# A nanobody against ribosome-binding factor A

The starting design is a nanobody (VHH) that sits against ribosome-binding factor A from the Patescibacteria group, using all three of its complementarity-determining regions (CDRs) and part of its framework.

Target sequence: MKNRIERINKLIREKIAEILLKEVFIENGLITVQSADTTKDLKYTKIKVSVIPFEKSGKVLKILERNLPNIQKELNSAIKIKFVPKVKFEIDVTEENADRIEKILRMIKNN

Starting design: EVQLVESGGGVVQPGGSLRLSCVASRIDFSDHAMAWYRQTPGNQRDWLATINSAGETRYADSVKGRFTVSRDNAKNTVYLQMNSLRPEDTALYYCRDNDDAYWGQGTLVTVSS

The two are predicted to dock like this:
């Protein structure tokens, strides 16, 4: 069970990252798939996405949600397993916290 | 509501060139990423190229070096220049607004000897 879910998570994360290169292309920005977390019943997978700069996260999430039917269709075609989980997107705020701390440290250092 | 109208499809010989146009209406065209796809019977739509609002581009490996996507924001138009066309490029070509997830109706390109 644990080993199987970890394998599914890795596969979905990799395939979603490939798909997002096609579906989301924001100006002067970077979008990264951070993790995939599949439920034990294999029905759902939560995808965490980081966005740089973080201010563009709202736009990215809207684009992801609008494109979700196409993204799911492409995932279903790309993965050769019996039941492909339904994916759902969230913004990963870990990058925001790290970026905020880094800016504060830079301000202190430049004094 | 977004409406996307493709044009410029037709019949061309192998090695030839063709320029597709896609005119967008009723959107913030200049702020959106626009893409080209193509589809052959019995298959899913294949992604070809995307151009974002800053004019940055991405291409599928299958068309890199032969196809060029560009945009003219004053005309609400995105273009696909197709060079060195091959019979396997025969398909229905679609424009897509990737930010709003809208599809055009498609324009047919036939490459035949």
């Amino acid at each position: 069970m644990k080993n199987r879910i970890e394998r599914i998570n890795k596969l979905i994360r990799e395939k979603i990252a490939e798909i997002l290169l096609k579906e989301v292309f924001i100006e002067n920005g970077l979008i990264t798939v951070q993790s995939a977390d599949t439920t034990k019943d294999l029905k759902y997978t939560k995808i965490k996405v980081s966005v740089i700069p973080f201010e563009k996260s709202g736009k990215v999430l809207k684009i992801l949600e609008r494109n979700l039917p196409n993204i799911q269709k492409e995932l279903n075609s790309a993965i050769k397993i019996k039941f492909v989980p339904k994916v759902k997107f969230e913004i990963d705020v870990t990058e925001e916290n790290a970026d905020r701390i880094e800016k504060i440290l830079r301000m202190i250092k430049n004094n | 509501e977004v409406q996307l109208v493709e044009s410029g499809g037709g019949v061309v010989q192998p090695g030839g060139s063709l320029r597709l146009s896609c005119v967008a209406s009723r959107i913030d065209f200049s702020d959106h990423a626009m893409a080209w796809y193509r589809q052959t019977p019995g298959n899913q739509r294949d992604w070809l190229a995307t151009i974002n609002s800053a004019g940055e581009t991405r291409y599928a490996d299958s068309v890199k070096g032969r196809f060029t996507v560009s945009r003219d924001n004053a005309k609400n138009t995105v273009y696909l220049q197709m060079n060195s066309l091959r019979p396997e490029d025969t398909a229905l070509y679609y424009c897509r607004d990737n930010d709003d997830a809208y599809w055009g109706q498609g324009t047919l390109v036939t490459v035949s000897s």

Residues are numbered sequentially along each chain, with no antibody numbering scheme. All structures and binding effects here are computed estimates that experiments would have to confirm.

CDR2 gathers around a target loop running from V24 to E27. The binder's T50, N52, E56 and R58 all lie against the target's F25, and R58 also hydrogen-bonds to the target backbone at L21 and V24. CDR3 spans two helical stretches of the target, with K22 and E23 on one side and K59, I63, R66 and N67 on the other. In CDR1, D31 makes a backbone hydrogen bond to the target's K59, while framework residues Y37, Q44 and W47 meet the target's E23, S77 and K22, respectively.

Every edit is in the binder. Each variant is made from, and compared with, the best design so far, called the parent.

## The CDR2 strand and the tip of CDR3

T57P+N98D is expected to be a much weaker binder than the starting design. In the parent, N98 hydrogen-bonds to the backbone of the target's K22 and uses its own backbone to bond with the target's N67, while T57 only grazes the target's F25. The variant cannot be placed reliably on the target, so its contacts are unknown. Aspartate lacks asparagine's side-chain hydrogen-bond donor, and proline constrains the backbone, so either edit could be responsible.

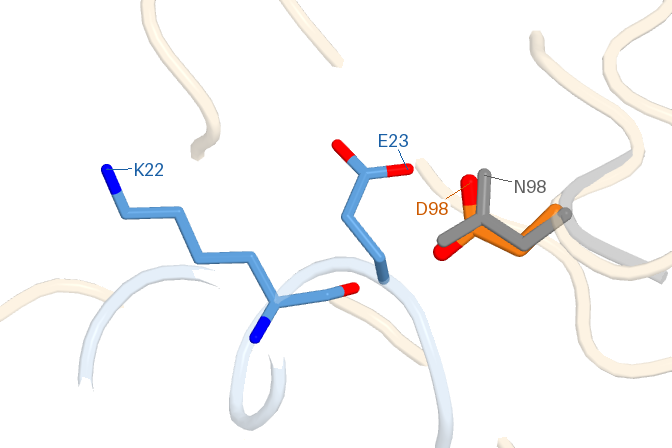
N98D beside the target's K22 and E23, with the variant laid onto the parent's pose, the old side chain in gray, the new one in orange and target residues in blue. Dashes in these pictures mark polar contacts in a single prediction; the text counts only contacts that most of the models share.

R58W is predicted to diminish binding sharply. The parent's arginine reaches the target backbone at L21 and V24 while resting against F25, and no dependable arrangement emerges with tryptophan. An indole ring offers plenty of packing surface, but probably cannot reproduce the bonds made by arginine's cluster of donors.

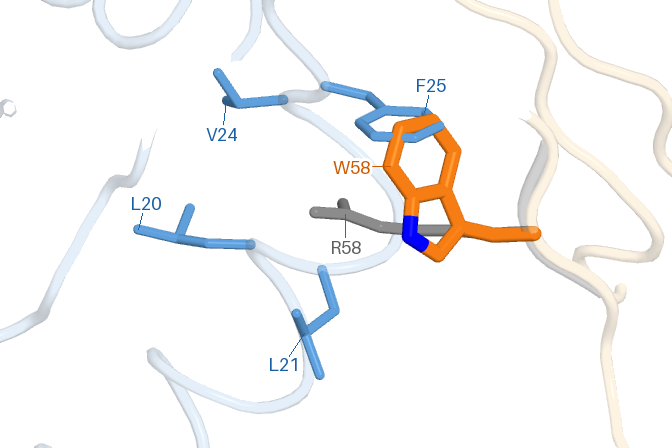
R58W overlaid on the parent's pose, near the target's L20, L21, V24 and F25.

R58Y is far inferior by the score. Pairing a tyrosine with the target's F25 looks reasonable, yet the binding geometry becomes uncertain. The two aromatic replacements suggest that hydrogen bonding to the target backbone matters more here than ring-to-ring contact.

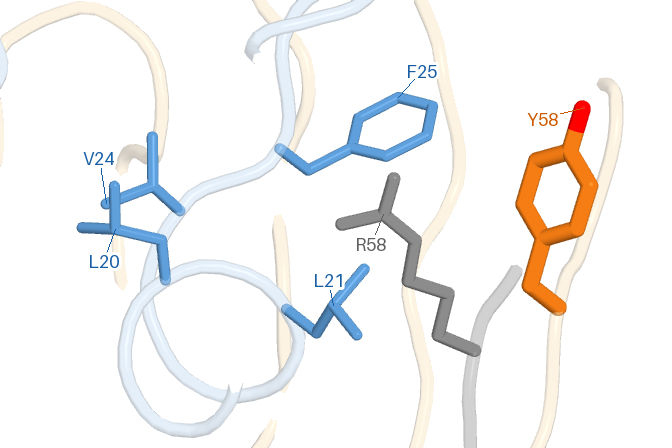
R58Y with the target's L20, L21, V24 and F25.

With R58K+R96Y, predicted binding is much weaker. The parent's R96 forms a salt bridge with the target's E23 and a hydrogen bond with its N67, linking the two helical stretches. Tyrosine cannot supply that charge, and lysine at 58 keeps a charge but loses arginine's broad, flat head. With no trustworthy model of the complex and two edits at once, the loss cannot be apportioned.

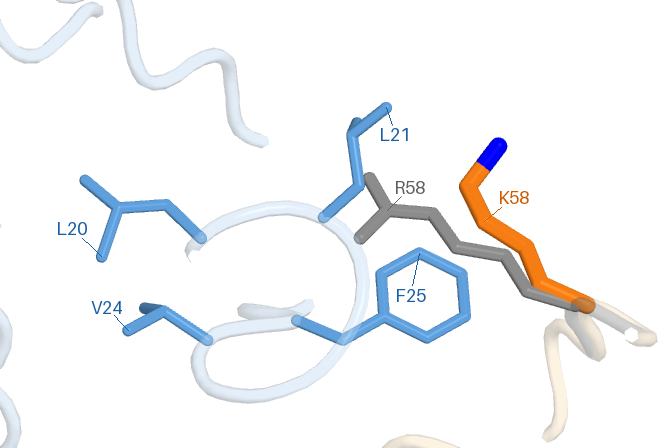
R58K superimposed on the parent's pose, beside the target's L20, L21, V24 and F25.

N98Y+D99E underperforms badly in silico. In the parent, D99 pairs with the target's K59 and leans on its I63, and N98 bonds to the target backbone. The new contacts are unresolved. Glutamate preserves the charge at a longer reach, whereas tyrosine puts a large ring in place of a small amide, which seems the harsher change, although this pair cannot show that.

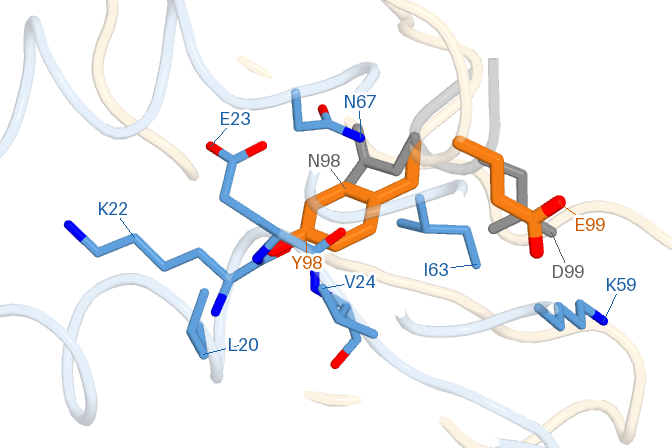
N98Y+D99E laid onto the parent's pose, among target residues including K22, E23, K59, I63 and N67.

E56L is predicted to weaken binding greatly. Because E56 lies against the target's F25, a hydrophobic replacement might seem a natural fit, but the variant has no convincing placement. That packing contact does not explain the result. Glutamate's charge or its compatibility with water may matter.

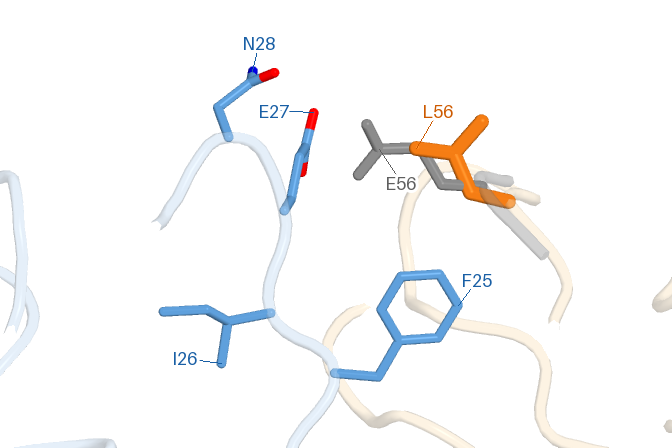
E56L next to the target's F25, I26, E27 and N28.

T57G+D99G is predicted to boost binding, and it becomes the parent. Position 57 still only brushes the target's F25. Position 99 gives up its salt bridge to the target's K59 and its contact with I63, and the glycine backbone hydrogen-bonds to the target's R66 instead. Glycine's flexibility may let CDR3 settle more comfortably against the helix, and a surface salt bridge can be worth little because both partners are already well solvated when apart. The visible change is at 99, but neither edit is tested alone.

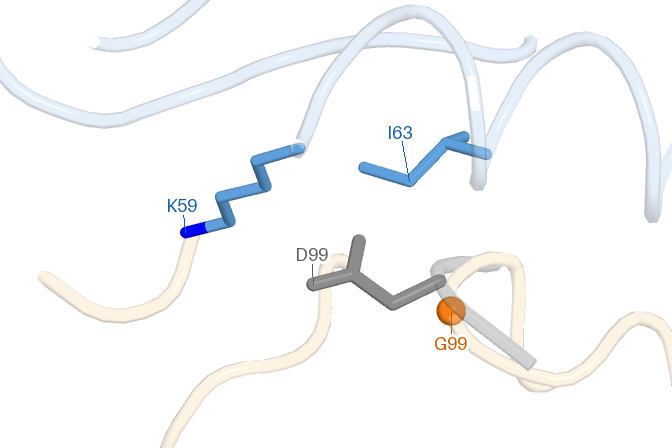
D99G with the target's K59 and I63.

## Around the target's F25, E23 and K59

T50N+N52K is far inferior to the new parent by the score. In that parent, T50 and N52 both touch the target's F25, and T50 also hydrogen-bonds to the backbone of the target's K22. The variant yields no reliable complex. A more polar residue at 50 and a long, charged one at 52 may each be poor neighbors for a phenyl ring.

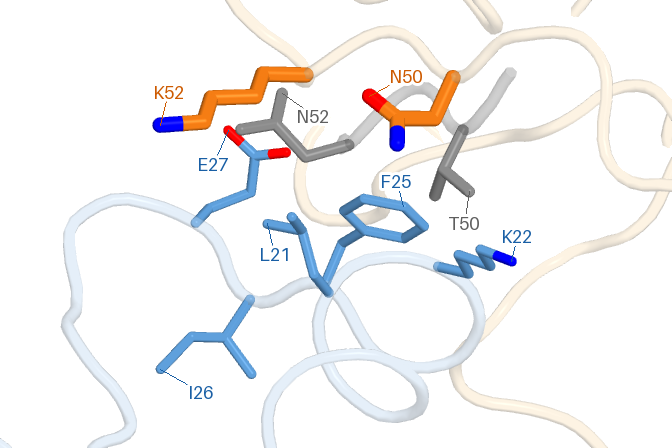
T50N+N52K near the target's L21, K22, F25, I26 and E27.

R96T makes predicted binding much weaker. The parent's arginine pairs with the target's E23, bonds to its N67 and lies along its N70. Threonine is neutral and probably too short to reach these partners, and the nanobody's position becomes uncertain. As a single edit, this supports the view that R96 is an anchor.

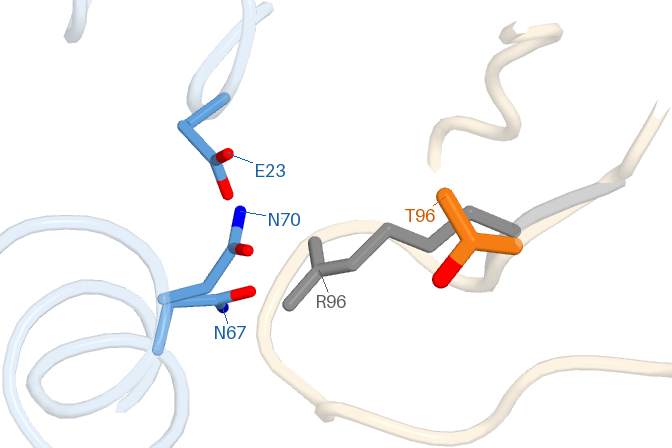
R96T placed on the parent's pose, with the target's E23, N67 and N70.

D31Y underperforms the parent in silico, though less severely than the preceding variant. In this parent, D31 forms a salt bridge with the target's K59 but also sits near the like-charged E27 of the target. Tyrosine removes both the attraction and the repulsion, and makes only glancing contact with K59. The salt bridge appears to be worth more than the relief from repulsion.

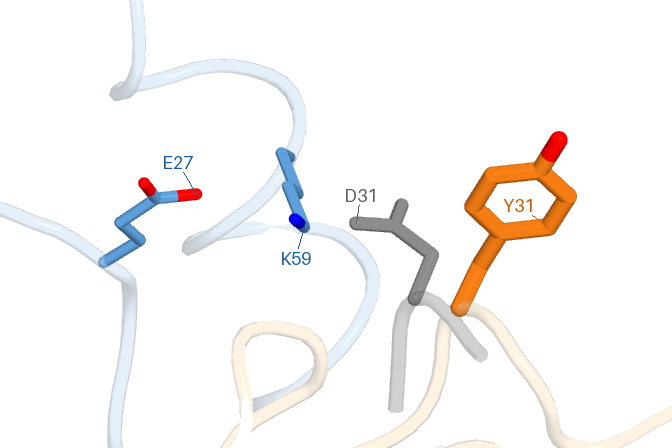
D31Y alongside the target's E27 and K59.

N52Y is expected to be a far weaker binder. The parent's asparagine rests on the target's F25, and the tyrosine variant has no well-defined bound position. Since binder residues 50, 56 and 58 also crowd around F25, there may be no room for another ring.

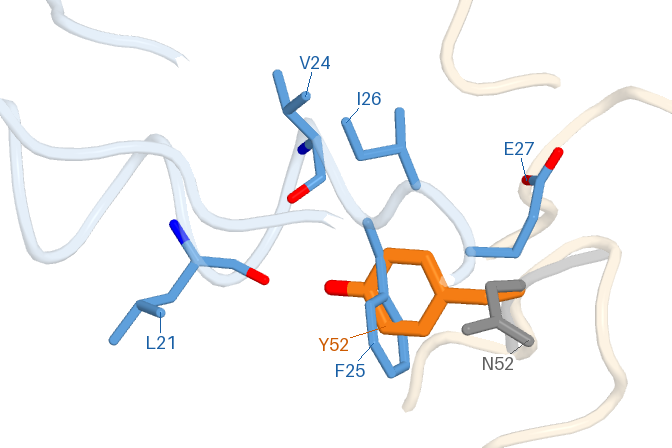
N52Y overlaid on the parent's pose, near the target's L21, V24, F25, I26 and E27.

G57F+R58Y is predicted to diminish binding heavily. The parent's G57 scarcely meets the target, while R58 bonds to the target backbone and lies against L21 and F25. No new contacts can be assigned with confidence. R58Y alone is already very costly in the starting design, so it may account for this result, and the effect of phenylalanine remains unknown.

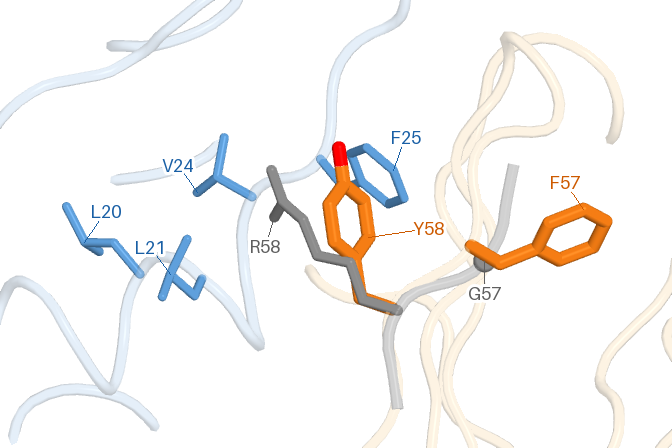
G57F+R58Y laid onto the parent's pose, beside the target's L20, L21, V24 and F25.

With T50I, predicted binding is stronger, and the edit joins T57G+D99G in the parent. Threonine's hydrogen bond to the backbone of the target's K22 disappears, and isoleucine nestles against the target's E23 as well as F25. Both side chains branch at the beta carbon, so isoleucine keeps a similar shape near the backbone while adding nonpolar surface. The extra packing plausibly outweighs the lost bond, particularly as a hydroxyl must shed water to enter an interface.

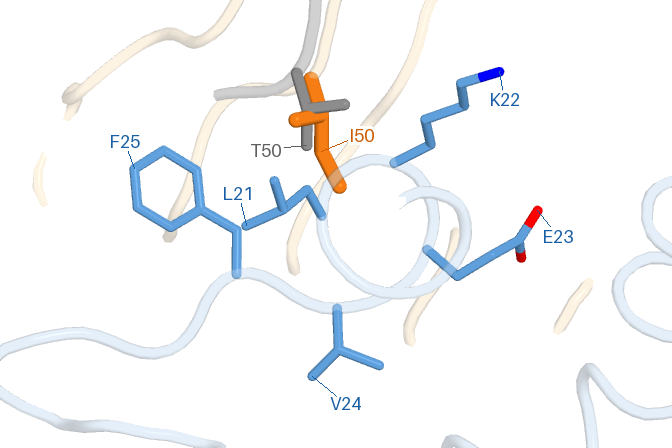
T50I with the target's L21, K22, E23, V24 and F25.

## CDR3 at the target's helices, and the neighboring loops

N98H is much inferior to this parent by the score. N98 now hydrogen-bonds to the target backbone at both K22 and E23, and its own backbone still bonds to the target's N67. Histidine can donate a hydrogen bond too, but the variant finds no secure fit. Its ring is bulkier and probably holds the donor in an unsuitable place.

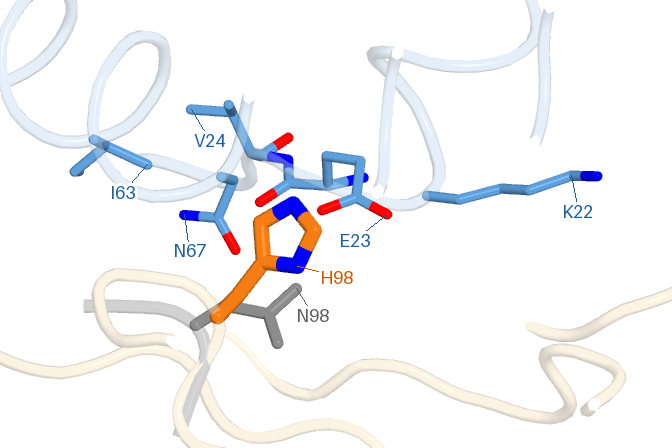
N98H superimposed on the parent's pose, among the target's K22, E23, V24, I63 and N67.

D31Y+N98Y underperforms by a wide margin in silico. It removes the charge that D31 offers the target's K59 and the amide that N98 offers the target backbone, leaving the complex poorly defined. D31Y alone carries a smaller penalty in the previous parent, which suggests that tyrosine at 98 adds a cost of its own.

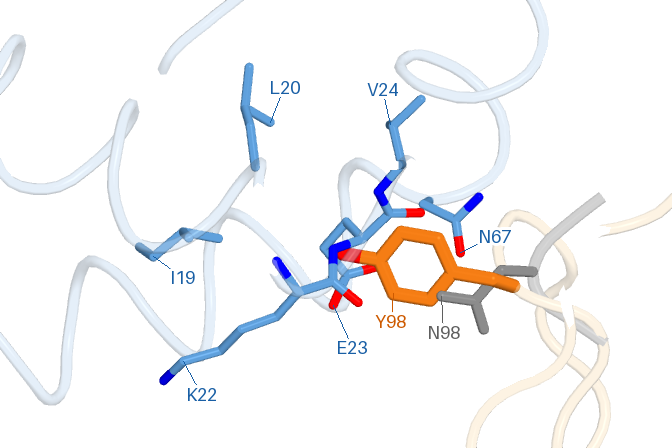
N98Y set on the parent's pose, near target residues including K22, E23, V24 and N67.

For N98Q, predicted binding is far weaker. Glutamine has the same amide as asparagine on a chain just one carbon longer, yet even this leaves the docking uncertain. The target backbone at K22 and E23 has little freedom to move toward a partner, so the bonds there likely depend on exact reach.

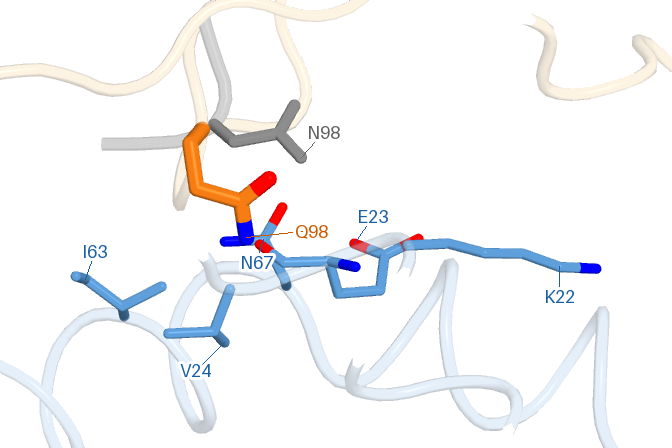
N98Q overlaid on the parent's pose, with the target's K22, E23, V24, I63 and N67.

N98Y+D100Y is expected to bind much more weakly. Besides replacing the amide at 98, it removes the acid with which D100 forms a salt bridge to the target's R66. Where the two rings would sit is unclear. Every variant that replaces N98 fares very poorly, so this one says little about D100 itself.

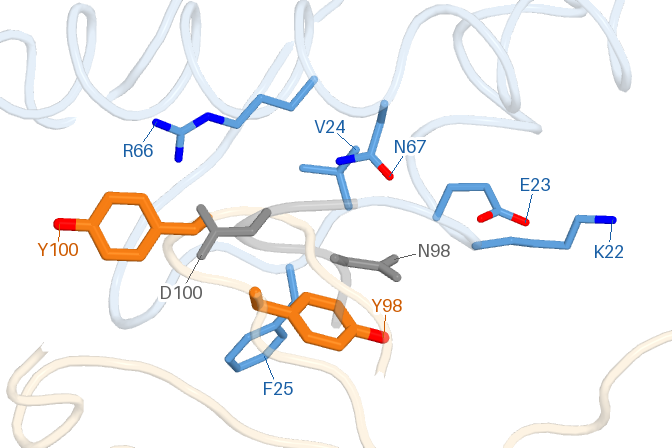
N98Y+D100Y near the target's K22, E23, V24, F25, R66 and N67.

E56W+A101N is predicted to diminish binding steeply. In the parent, E56 flanks the target's F25 and the small A101 tucks against the target's R66. Both replacements are larger and might crowd those contacts, but there is no reliable structure to check, and either could be the cause.

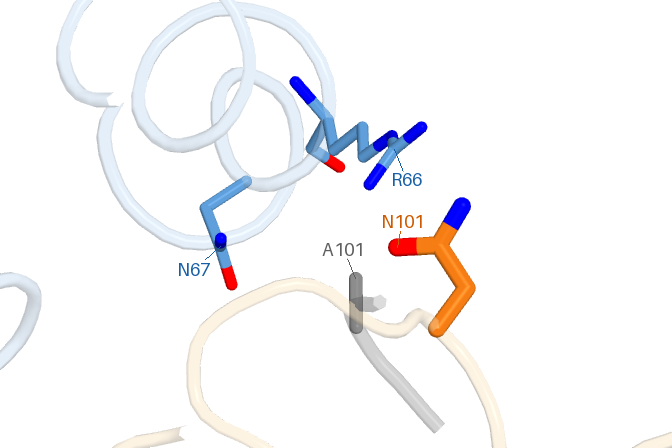
A101N laid onto the parent's pose, beside the target's R66 and N67.

N52G+R96K is far inferior by the score. Glycine removes a side chain that touches the target's F25. Lysine keeps the positive charge at 96, but may be unable to engage the target's E23, N67 and N70 together as arginine does. The variant's binding mode is uncertain, and the two effects cannot be separated.

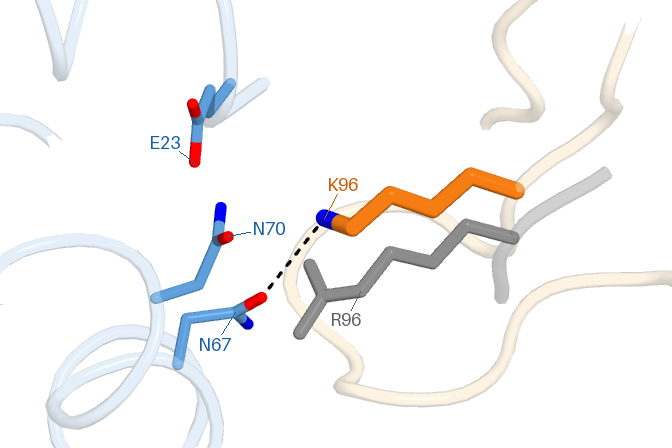
R96K with the target's E23, N67 and N70.

## The interface as a whole

The best design overall carries T50I+T57G+D99G. Its predicted binding is much stronger than that of the starting design, and its interface is modelled with moderate confidence.

Final design: EVQLVESGGGVVQPGGSLRLSCVASRIDFSDHAMAWYRQTPGNQRDWLAIINSAGEGRYADSVKGRFTVSRDNAKNTVYLQMNSLRPEDTALYYCRDNGDAYWGQGTLVTVSS

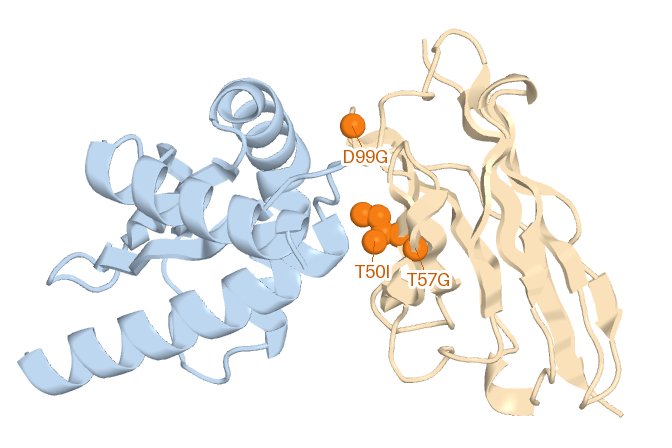
The whole final complex, with the target in pale blue, the binder in pale orange and the side chains that differ from the start as orange spheres.

The predictions favor a binder that keeps three precisely shaped polar side chains: R58 for the target backbone at L21 and V24, R96 for the target's E23 and N67, and N98 for the target backbone at K22 and E23. Each suffers a large predicted loss when replaced alone. They also favor aspartate over tyrosine at 31, facing the target's K59.

Around the target's F25, the preferred arrangement is a branched hydrophobic isoleucine at 50, with N52 and E56 retained. Glycines at 57 and 99 are favored as a pair. The binder's D100 and A101 remain against the target's R66, though their individual importance is untested, as is that of the framework contacts.

The predictions argue against adding bulk to this interface, since every variant that introduces an aromatic ring is expected to bind more weakly. They also caution against assuming that a similar residue can stand in for an anchor, as glutamine at 98 shows. What they favor is keeping the reach and hydrogen-bonding geometry of the polar anchors while making modest changes in packing and flexibility beside them.